A patch rich in lysine and arginine poses a chemical problem: its charged groups are flexible and well solvated, so a binder must compensate for any water it displaces. This site on MepB protein from Weeksellaceae combined such residues with aromatic rings and threonines, spread over strands and loops.

Target sequence: MINEIYKLDDLIFKPLNYHLSEIHPDKEADEYFGFDFKINDIKIKFRKSKLTPKKIGQFVTFWKRDQNRKTVPFDVDDDSDFYIILMEEDAKAGFFIFPKSILEKEDLISSQLKAGKRGFRIYSDWHFPTSKQAEKTKIWQTRYFINFSDTENSILEKFETILNSKNQ

Starting minibinder, 68 residues: MELTDERRAAIRRALRDYFESHDPKGKDPFEIFFDAFDLAGLDLSDDDIEDHFDELLSFADEILDELR

A model of the two together, with the target as the first chain:
Amino acid sequence: MINEIYKLDDLIFKPLNYHLSEIHPDKEADEYFGFDFKINDIKIKFRKSKLTPKKIGQFVTFWKRDQNRKTVPFDVDDDSDFYIILMEEDAKAGFFIFPKSILEKEDLISSQLKAGKRGFRIYSDWHFPTSKQAEKTKIWQTRYFINFSDTENSILEKFETILNSKNQ
Amino acid sequence: MELTDERRAAIRRALRDYFESHDPKGKDPFEIFFDAFDLAGLDLSDDDIEDHFDELLSFADEILDELR
């Protein structure tokens, strides 16, 4: 996965004059890992979703470990600004960049009001789920999805728009 | 759908059997659950795993602690 971070750097961060720094693997107890890194002062958690055998879309494990090494959801109070989820499927690839606020709004990270989730289904623009709930999920998720097959200009513009959204 | 106590016990046995014979290191939890249940002959779908994902992770955490 570190090579995928450097690919994002070459395709997106450098062209936009963002400085990639402080790349650290998450310390998982020999089970799963993701990465943390910064672009300028923006703190990012990096994960990759995976295909599951029988269902449309992919699934992302989306958790940290507490002091007792138990899996727990991410938290609104975590020191992170954005969450990148890389998705690859056959010849298609892209990534999601979620502001913390949308994950809180959708109850995917914990807050004082609600517990978050430790994994969730994720849909790109090439997934066509059939249930109404899955369609609703795809609609909000794809607002934050950037397809690598788009033009370079479109990719950079959408990334910067999401990164610089002030609050919504 | 809710899990019965009988079904929870079967799931715990399947996960314990899996961890005793397979190294979970580097494997995605969804794949672990799918493989463990398939090997045990449990009839749980991707929807069942997804709907109970948090509880399944808690079972796995407990079992791995017991095996250490």
């Amino acid at each position: 996965m570190i090579n995928e971070i450097y690919k994002l750097d070459d395709l997106i961060f450098k062209p936009l004059n963002y400085h990639l720094s402080e790349i650290h693997p998450d310390k998982e107890a020999d089970e799963y890992f993701g990465f943390d890194f910064k672009i300028n002062d923006i703190k990012i958690k990096f994960r990759k979703s995976k295909l599951t055998p029988k269902k449309i879309g992919q699934f992302v494990t989306f958790w940290k470990r507490d002091q007792n090494r138990k899996t727990v959801p991410f938290d609104v109070d975590d020191d992170s600004d954005f969450y990148i989820i890389l998705m690859e499927e056959d010849a298609k690839a892209g990534f999601f960049i979620f502001p913390k606020s949308i994950l809180e709004k959708e109850d995917l990270i914990s807050s004082q009001l609600k517990a978050g989730k430790r994994g969730f289904r994720i849909y790109s623009d090439w997934h066509f789920p059939t249930s109404k709930q899955a369609e609703k999920t795809k609609i909000w998720q794809t607002r934050y999805f950037i397809n690598f097959s788009d033009t370079e200009n479109s990719i950079l513009e959408k990334f910067e728009t999401i990164l610089n959204s002030k609050n919504q | 759908m809710e899990l019965t106590d009988e079904r929870r016990a079967a799931i715990r046995r399947a996960l314990r059997d899996y961890f005793e014979s397979h190294d979970p290191k580097g494997k995605d939890p969804f794949e672990i659950f799918f493989d463990a249940f398939d090997l045990a002959g449990l009839d749980l779908s991707d929807d069942d795993i997804e709907d109970h994902f948090d509880e399944l992770l808690s079972f796995a955490d407990e079992i791995l602690d017991e095996l250490r």

All structures and binding outcomes here were predicted by computer, not measured. Each variant was made from the parent sequence, meaning the best design at that point.

## Variant 1

With Asp46Ala, Asp54Leu and Asp61Leu, computed binding went down sharply. In the parent, binder Asp46 hydrogen-bonded to the backbone of target Lys54 and Lys55, while Asp54 and Asp61 formed salt bridges with target Arg118 and Arg65, respectively. The variant could not be placed reliably. Removing carboxylates from a basic site probably explained the drop, though their shares could not be separated.

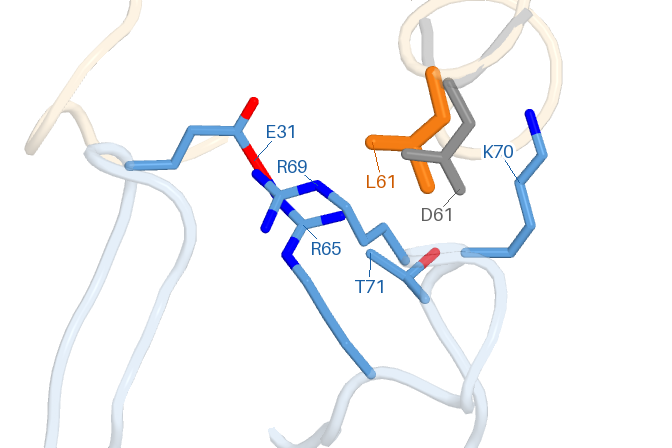
Asp61Leu overlaid on the parent pose near target Arg65, Lys70 and Thr71, with the old side chain gray, the new one orange and target residues blue. The close-ups each come from a single predicted structure, whose polar contacts are dashed; some don't hold up in repeat predictions, and the text doesn't count them.

## Variant 2

Lys25Arg, Ile32Asn and Leu64Ile were predicted to be tolerated, without a gain, so the parent sequence stayed. Binder Arg25 grazed target Asp30 and Phe33, whereas lysine had made no lasting contact. Positions 32 and 64 lacked stable target partners before and after, which may explain the indifference.

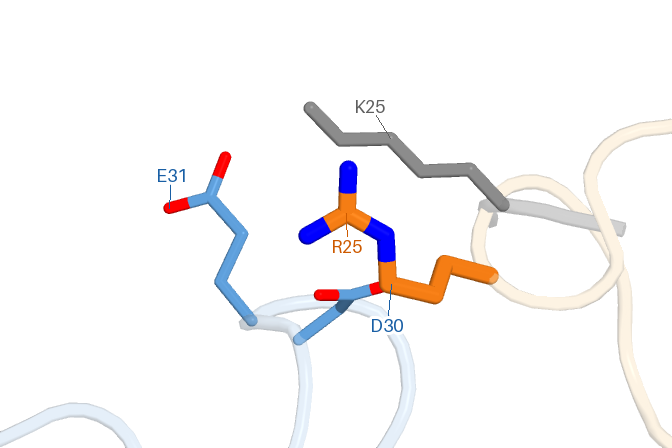
Lys25Arg beside target Asp30 and Glu31.

## Variant 3

The predicted effect of Lys27Leu, Phe34Val and Asp54Tyr was strongly negative. Binder Lys27 had only brushed target Tyr32, but Phe34 had rested against target Pro53 and Lys54, and Asp54 had held Arg118 through charge and hydrogen bonds. No dependable complex emerged. Either the lost ring at 34 or the lost charge at 54 could have contributed.

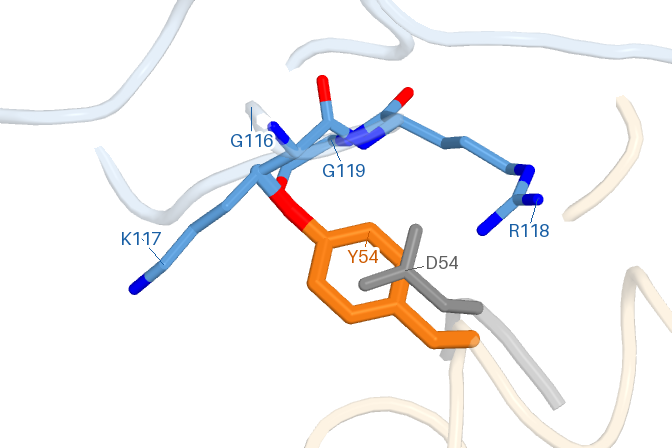
Asp54Tyr with target Lys117, Arg118 and Gly119.

## Variant 4

Pro29Trp, Ile32Met and Asp54Trp were predicted to be severely damaging. Binder Pro29 had lain against target Thr61 and Asp54 against Arg118, while Ile32 had no regular partner. Bulky indoles may have crowded the interface as well as removing a salt bridge, but the pose was too uncertain to tell.

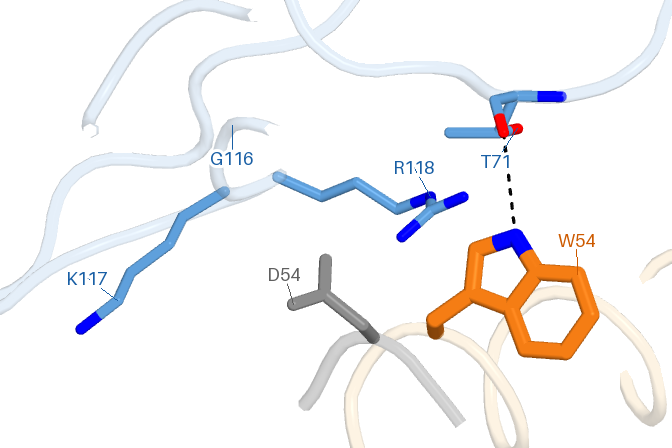
Asp54Trp with target Thr71, Lys117 and Arg118.

## Variant 5

Computed binding went down with Lys25Asn, Pro29Phe and Phe53Ser. The binder's Phe53 had covered target Phe59, Thr61, Arg118 and Gly119, a surface that small, polar serine would struggle to bury. Replacing Pro29, which also met target Thr61, offered another explanation, and no reliable structure distinguished them.

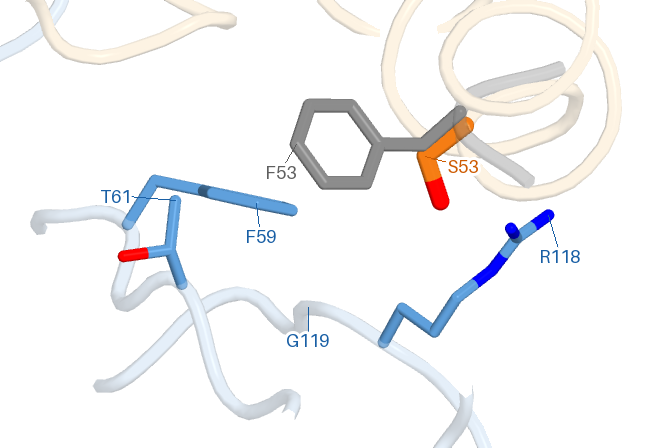
Phe53Ser among target Phe59, Thr61, Arg118 and Gly119.

## Variant 6

Lys25Asn with Asp61Thr had a negative predicted effect. Binder Lys25 had no persistent contact, whereas Asp61 had paired with target Arg65 and hydrogen-bonded to Thr71. Threonine cannot form that salt bridge, making it the likelier cause, although it was not tested alone and the new contacts were unresolved.

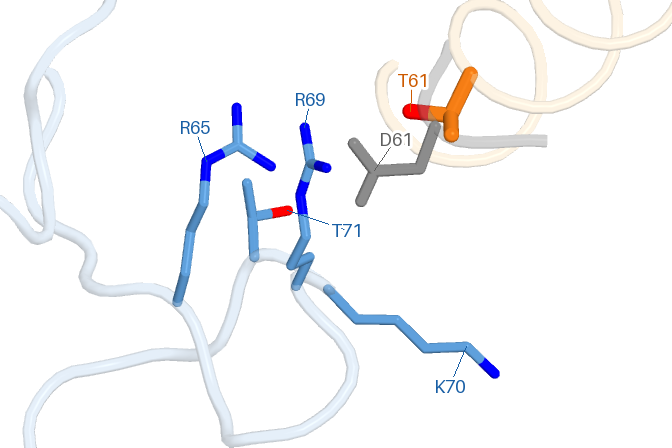
Asp61Thr near target Arg65, Arg69, Lys70 and Thr71.

## Variant 7

Gly26Asp, Phe30His and Phe53Glu sent computed binding far down. Both binder phenylalanines had leaned on target Phe59, and Gly26 had skimmed target Asp30. The variant found no convincing placement. Polar groups presumably suited the aromatic patch poorly, and the new aspartate may have been repelled by target Asp30.

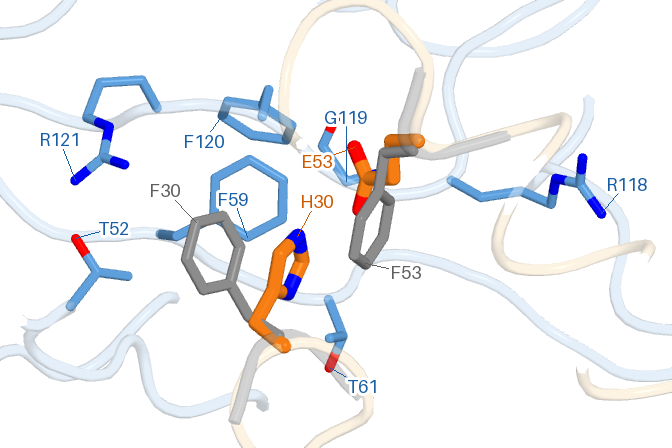
Phe53Glu and Phe30His overlaid on the parent pose, with target Thr52, Phe59, Thr61 and Arg118.

## Variant 8

Ser58Asp left computed binding essentially unchanged and was not adopted. A hydrogen bond to target Arg118 became a salt bridge, and binder Pro29 and Leu57 gained contact with target Trp63. However, binder Asp61 lost its bridge to target Arg65 and its contacts with Lys70 and the Thr71 backbone, so gains and losses may have cancelled.

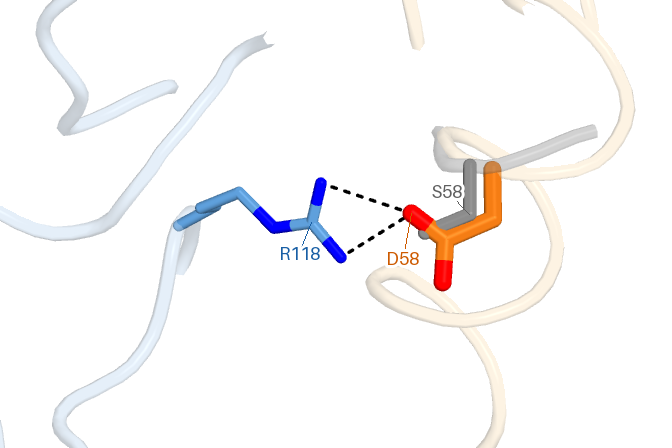
Ser58Asp beside target Arg118.

## Variant 9

Lys25His was predicted to be neutral, and the parent was kept. Lysine had held no target residue, and histidine only grazed target Asp30, consistent with a loop position at the rim of the interface.

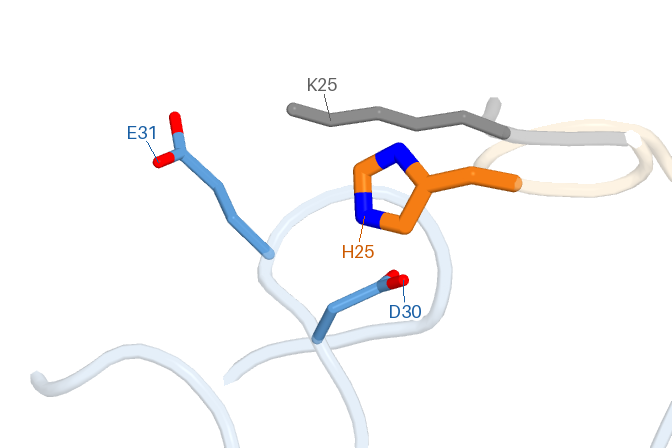
Lys25His near target Asp30 and Glu31.

## Variant 10

On its own, Leu57Glu had a large negative predicted effect. Leucine, in the binder's third helix, had packed against target Arg118; with glutamate, no trustworthy pose remained. Despite the nearby positive charge, this position seemed to need nonpolar contact, perhaps because a partly buried carboxylate is costly to strip of water.

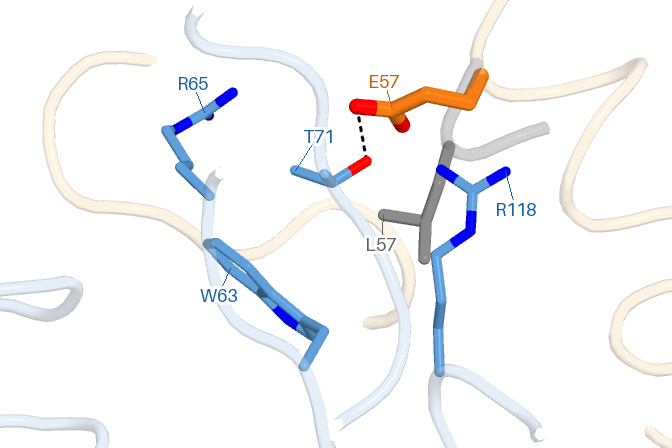
Leu57Glu among target Trp63, Arg65, Thr71 and Arg118.

## Variant 11

With Lys25Asp, Leu57Met and Ser58Asp, computed binding went up, and this variant became the parent sequence. Binder Met57 kept leucine's contact with target Arg118 and also reached Trp63 and Thr71. Binder Asp58 formed a salt bridge with Arg118, while Asp25 merely brushed target Glu31.

Flexible, nonpolar methionine plausibly fitted this surface better. Ser58Asp had been neutral alone, but the other substitutions were not isolated, so the gain belonged to the combination.

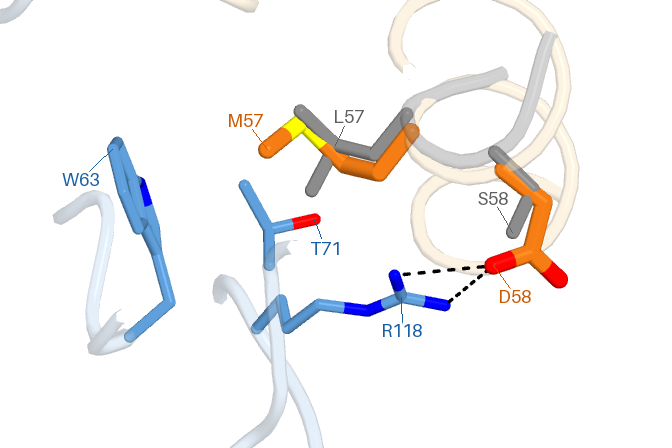
Leu57Met and Ser58Asp with target Trp63, Thr71 and Arg118.

## Variant 12

Lys27Ile made no appreciable difference to computed binding and was not carried forward. Where lysine had no stable partner, isoleucine made glancing contact with target Phe33, apparently too little to matter. Binder Pro29 shifted from target Thr61 to Trp63.

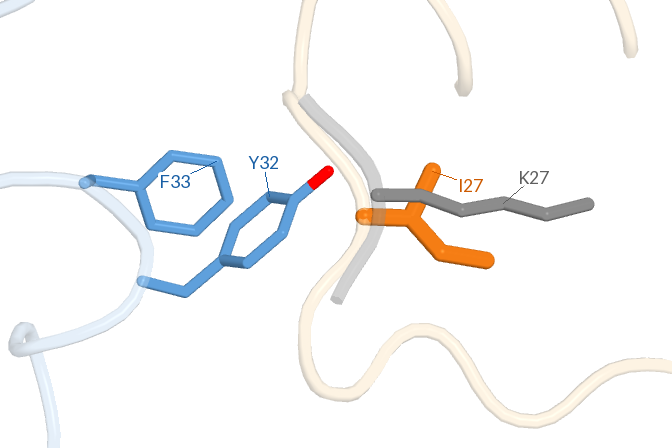
Lys27Ile near target Tyr32 and Phe33.

## Variant 13

Lys27Arg with Phe30Val was predicted to be advantageous, and both entered the parent sequence. Binder Phe30 had touched target Thr52 and Phe59; valine sat against Phe59 and Thr61. Arg27 only skimmed target Phe33, but the neighbouring binder Asp28 gained a salt bridge with target Lys50 and packing against Thr61. A smaller hydrophobic residue may have let this region settle more snugly, though neither substitution was tested separately.

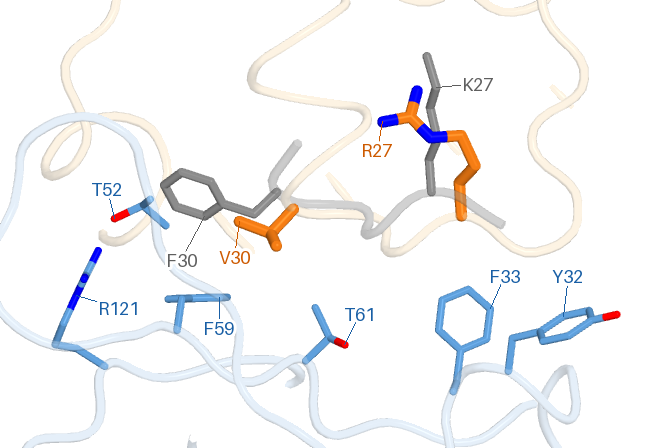
Phe30Val and Lys27Arg with target Phe33, Thr52, Phe59 and Thr61.

## Variant 14

Asp54Trp alone drove computed binding steeply down. The binder's aspartate had engaged both the backbone and the charged side chain of target Arg118, and its replacement left no credible pose. This isolated position 54 as sensitive, without separating lost polar contacts from added bulk.

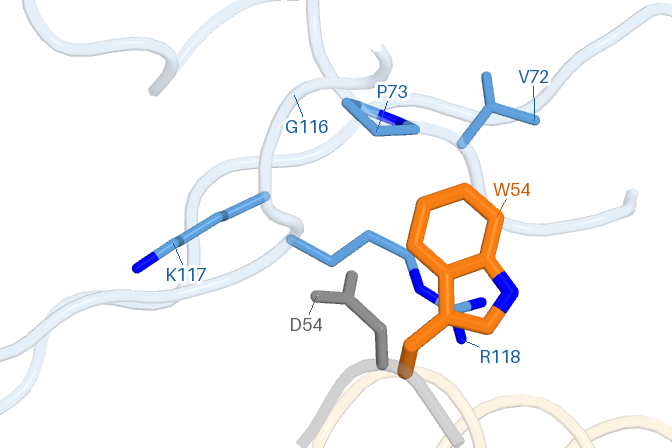
Asp54Trp with target Val72, Pro73, Lys117 and Arg118.

## Variant 15

The predicted effect of Asp46Glu was positive, and it joined the parent sequence. Glutamate preserved aspartate's hydrogen bonds to target Thr52 and the backbone of Lys54 and Lys55. It added a salt bridge with target Arg121 and packing against Thr52 and Pro53. The extra methylene apparently brought another cation within reach without sacrificing the existing bonds.

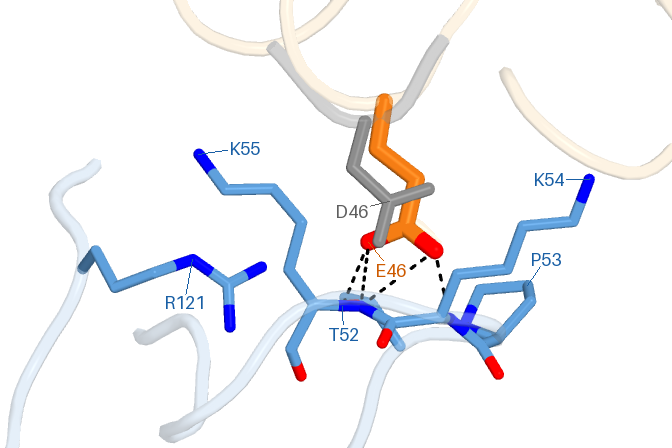
Asp46Glu with target Thr52, Pro53, Lys54, Lys55 and Arg121.

## Variant 16

Glu31Arg with Asp54Ala was predicted to be damaging, and neither was retained. Binder Glu31 had formed a salt bridge with target Lys50, whereas the like-charged arginine found no lasting partner. Ala54 kept its backbone hydrogen bond to target Arg118 but lost the side-chain interactions, and binder Asp28 let go of target Tyr32 and Thr61. Either missing salt bridge could have contributed.

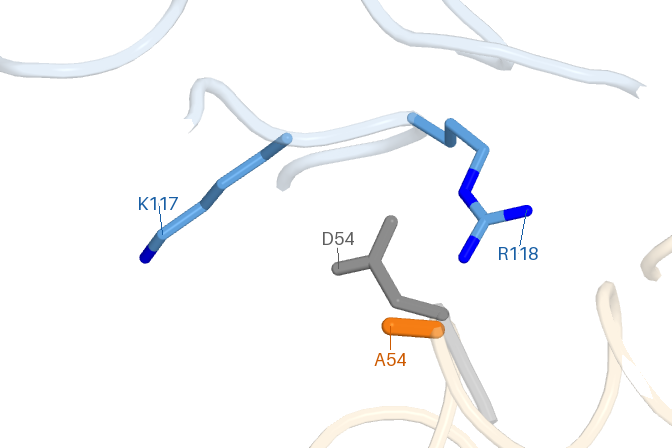
Asp54Ala beside target Lys117 and Arg118.

## The resulting design

Variant 15 was the best overall, with computed binding far above the start and a confidently predicted interface. It carried Lys25Asp, Lys27Arg, Phe30Val, Asp46Glu, Leu57Met and Ser58Asp.

Final sequence: MELTDERRAAIRRALRDYFESHDPDGRDPVEIFFDAFDLAGLDLSEDDIEDHFDELMDFADEILDELR

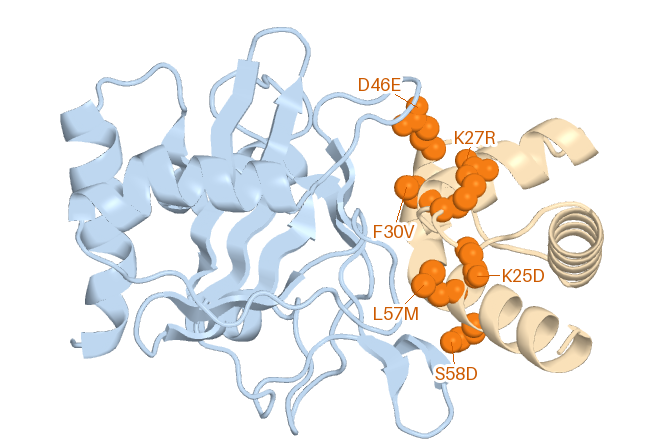
The final complex, with the target pale blue, the binder pale orange and side chains that differ from the start as orange spheres.

## What the predictions favored

The predictions favored carboxylates around a nonpolar centre, mostly along the binder's third helix. Glutamate at 46 linked the target's Lys54–Lys55 backbone to Arg121, and aspartate at 54 held target Arg118. Binder Asp61 engaged target Arg65 and Thr71, and Glu31 paired with target Lys50, although these two were changed only in combinations. Binder Asp28, Asp47, Glu50 and Asp65 made further salt bridges but were never varied.

At the centre, the favored binder had an aromatic ring at 53 and a compact valine at 30 against target Phe59 and Thr61, with Pro29 and a flexible methionine at 57 against target Trp63. Binder positions 25 and 27 accepted varied side chains.

The modelled outcomes argued against replacing the interface acids with nonpolar or basic residues and, less directly, against bulky rings at 29 or polar groups at 53. They also argued against an acid at 57: even on this basic surface, negative charge appeared to help only where it did not displace nonpolar packing.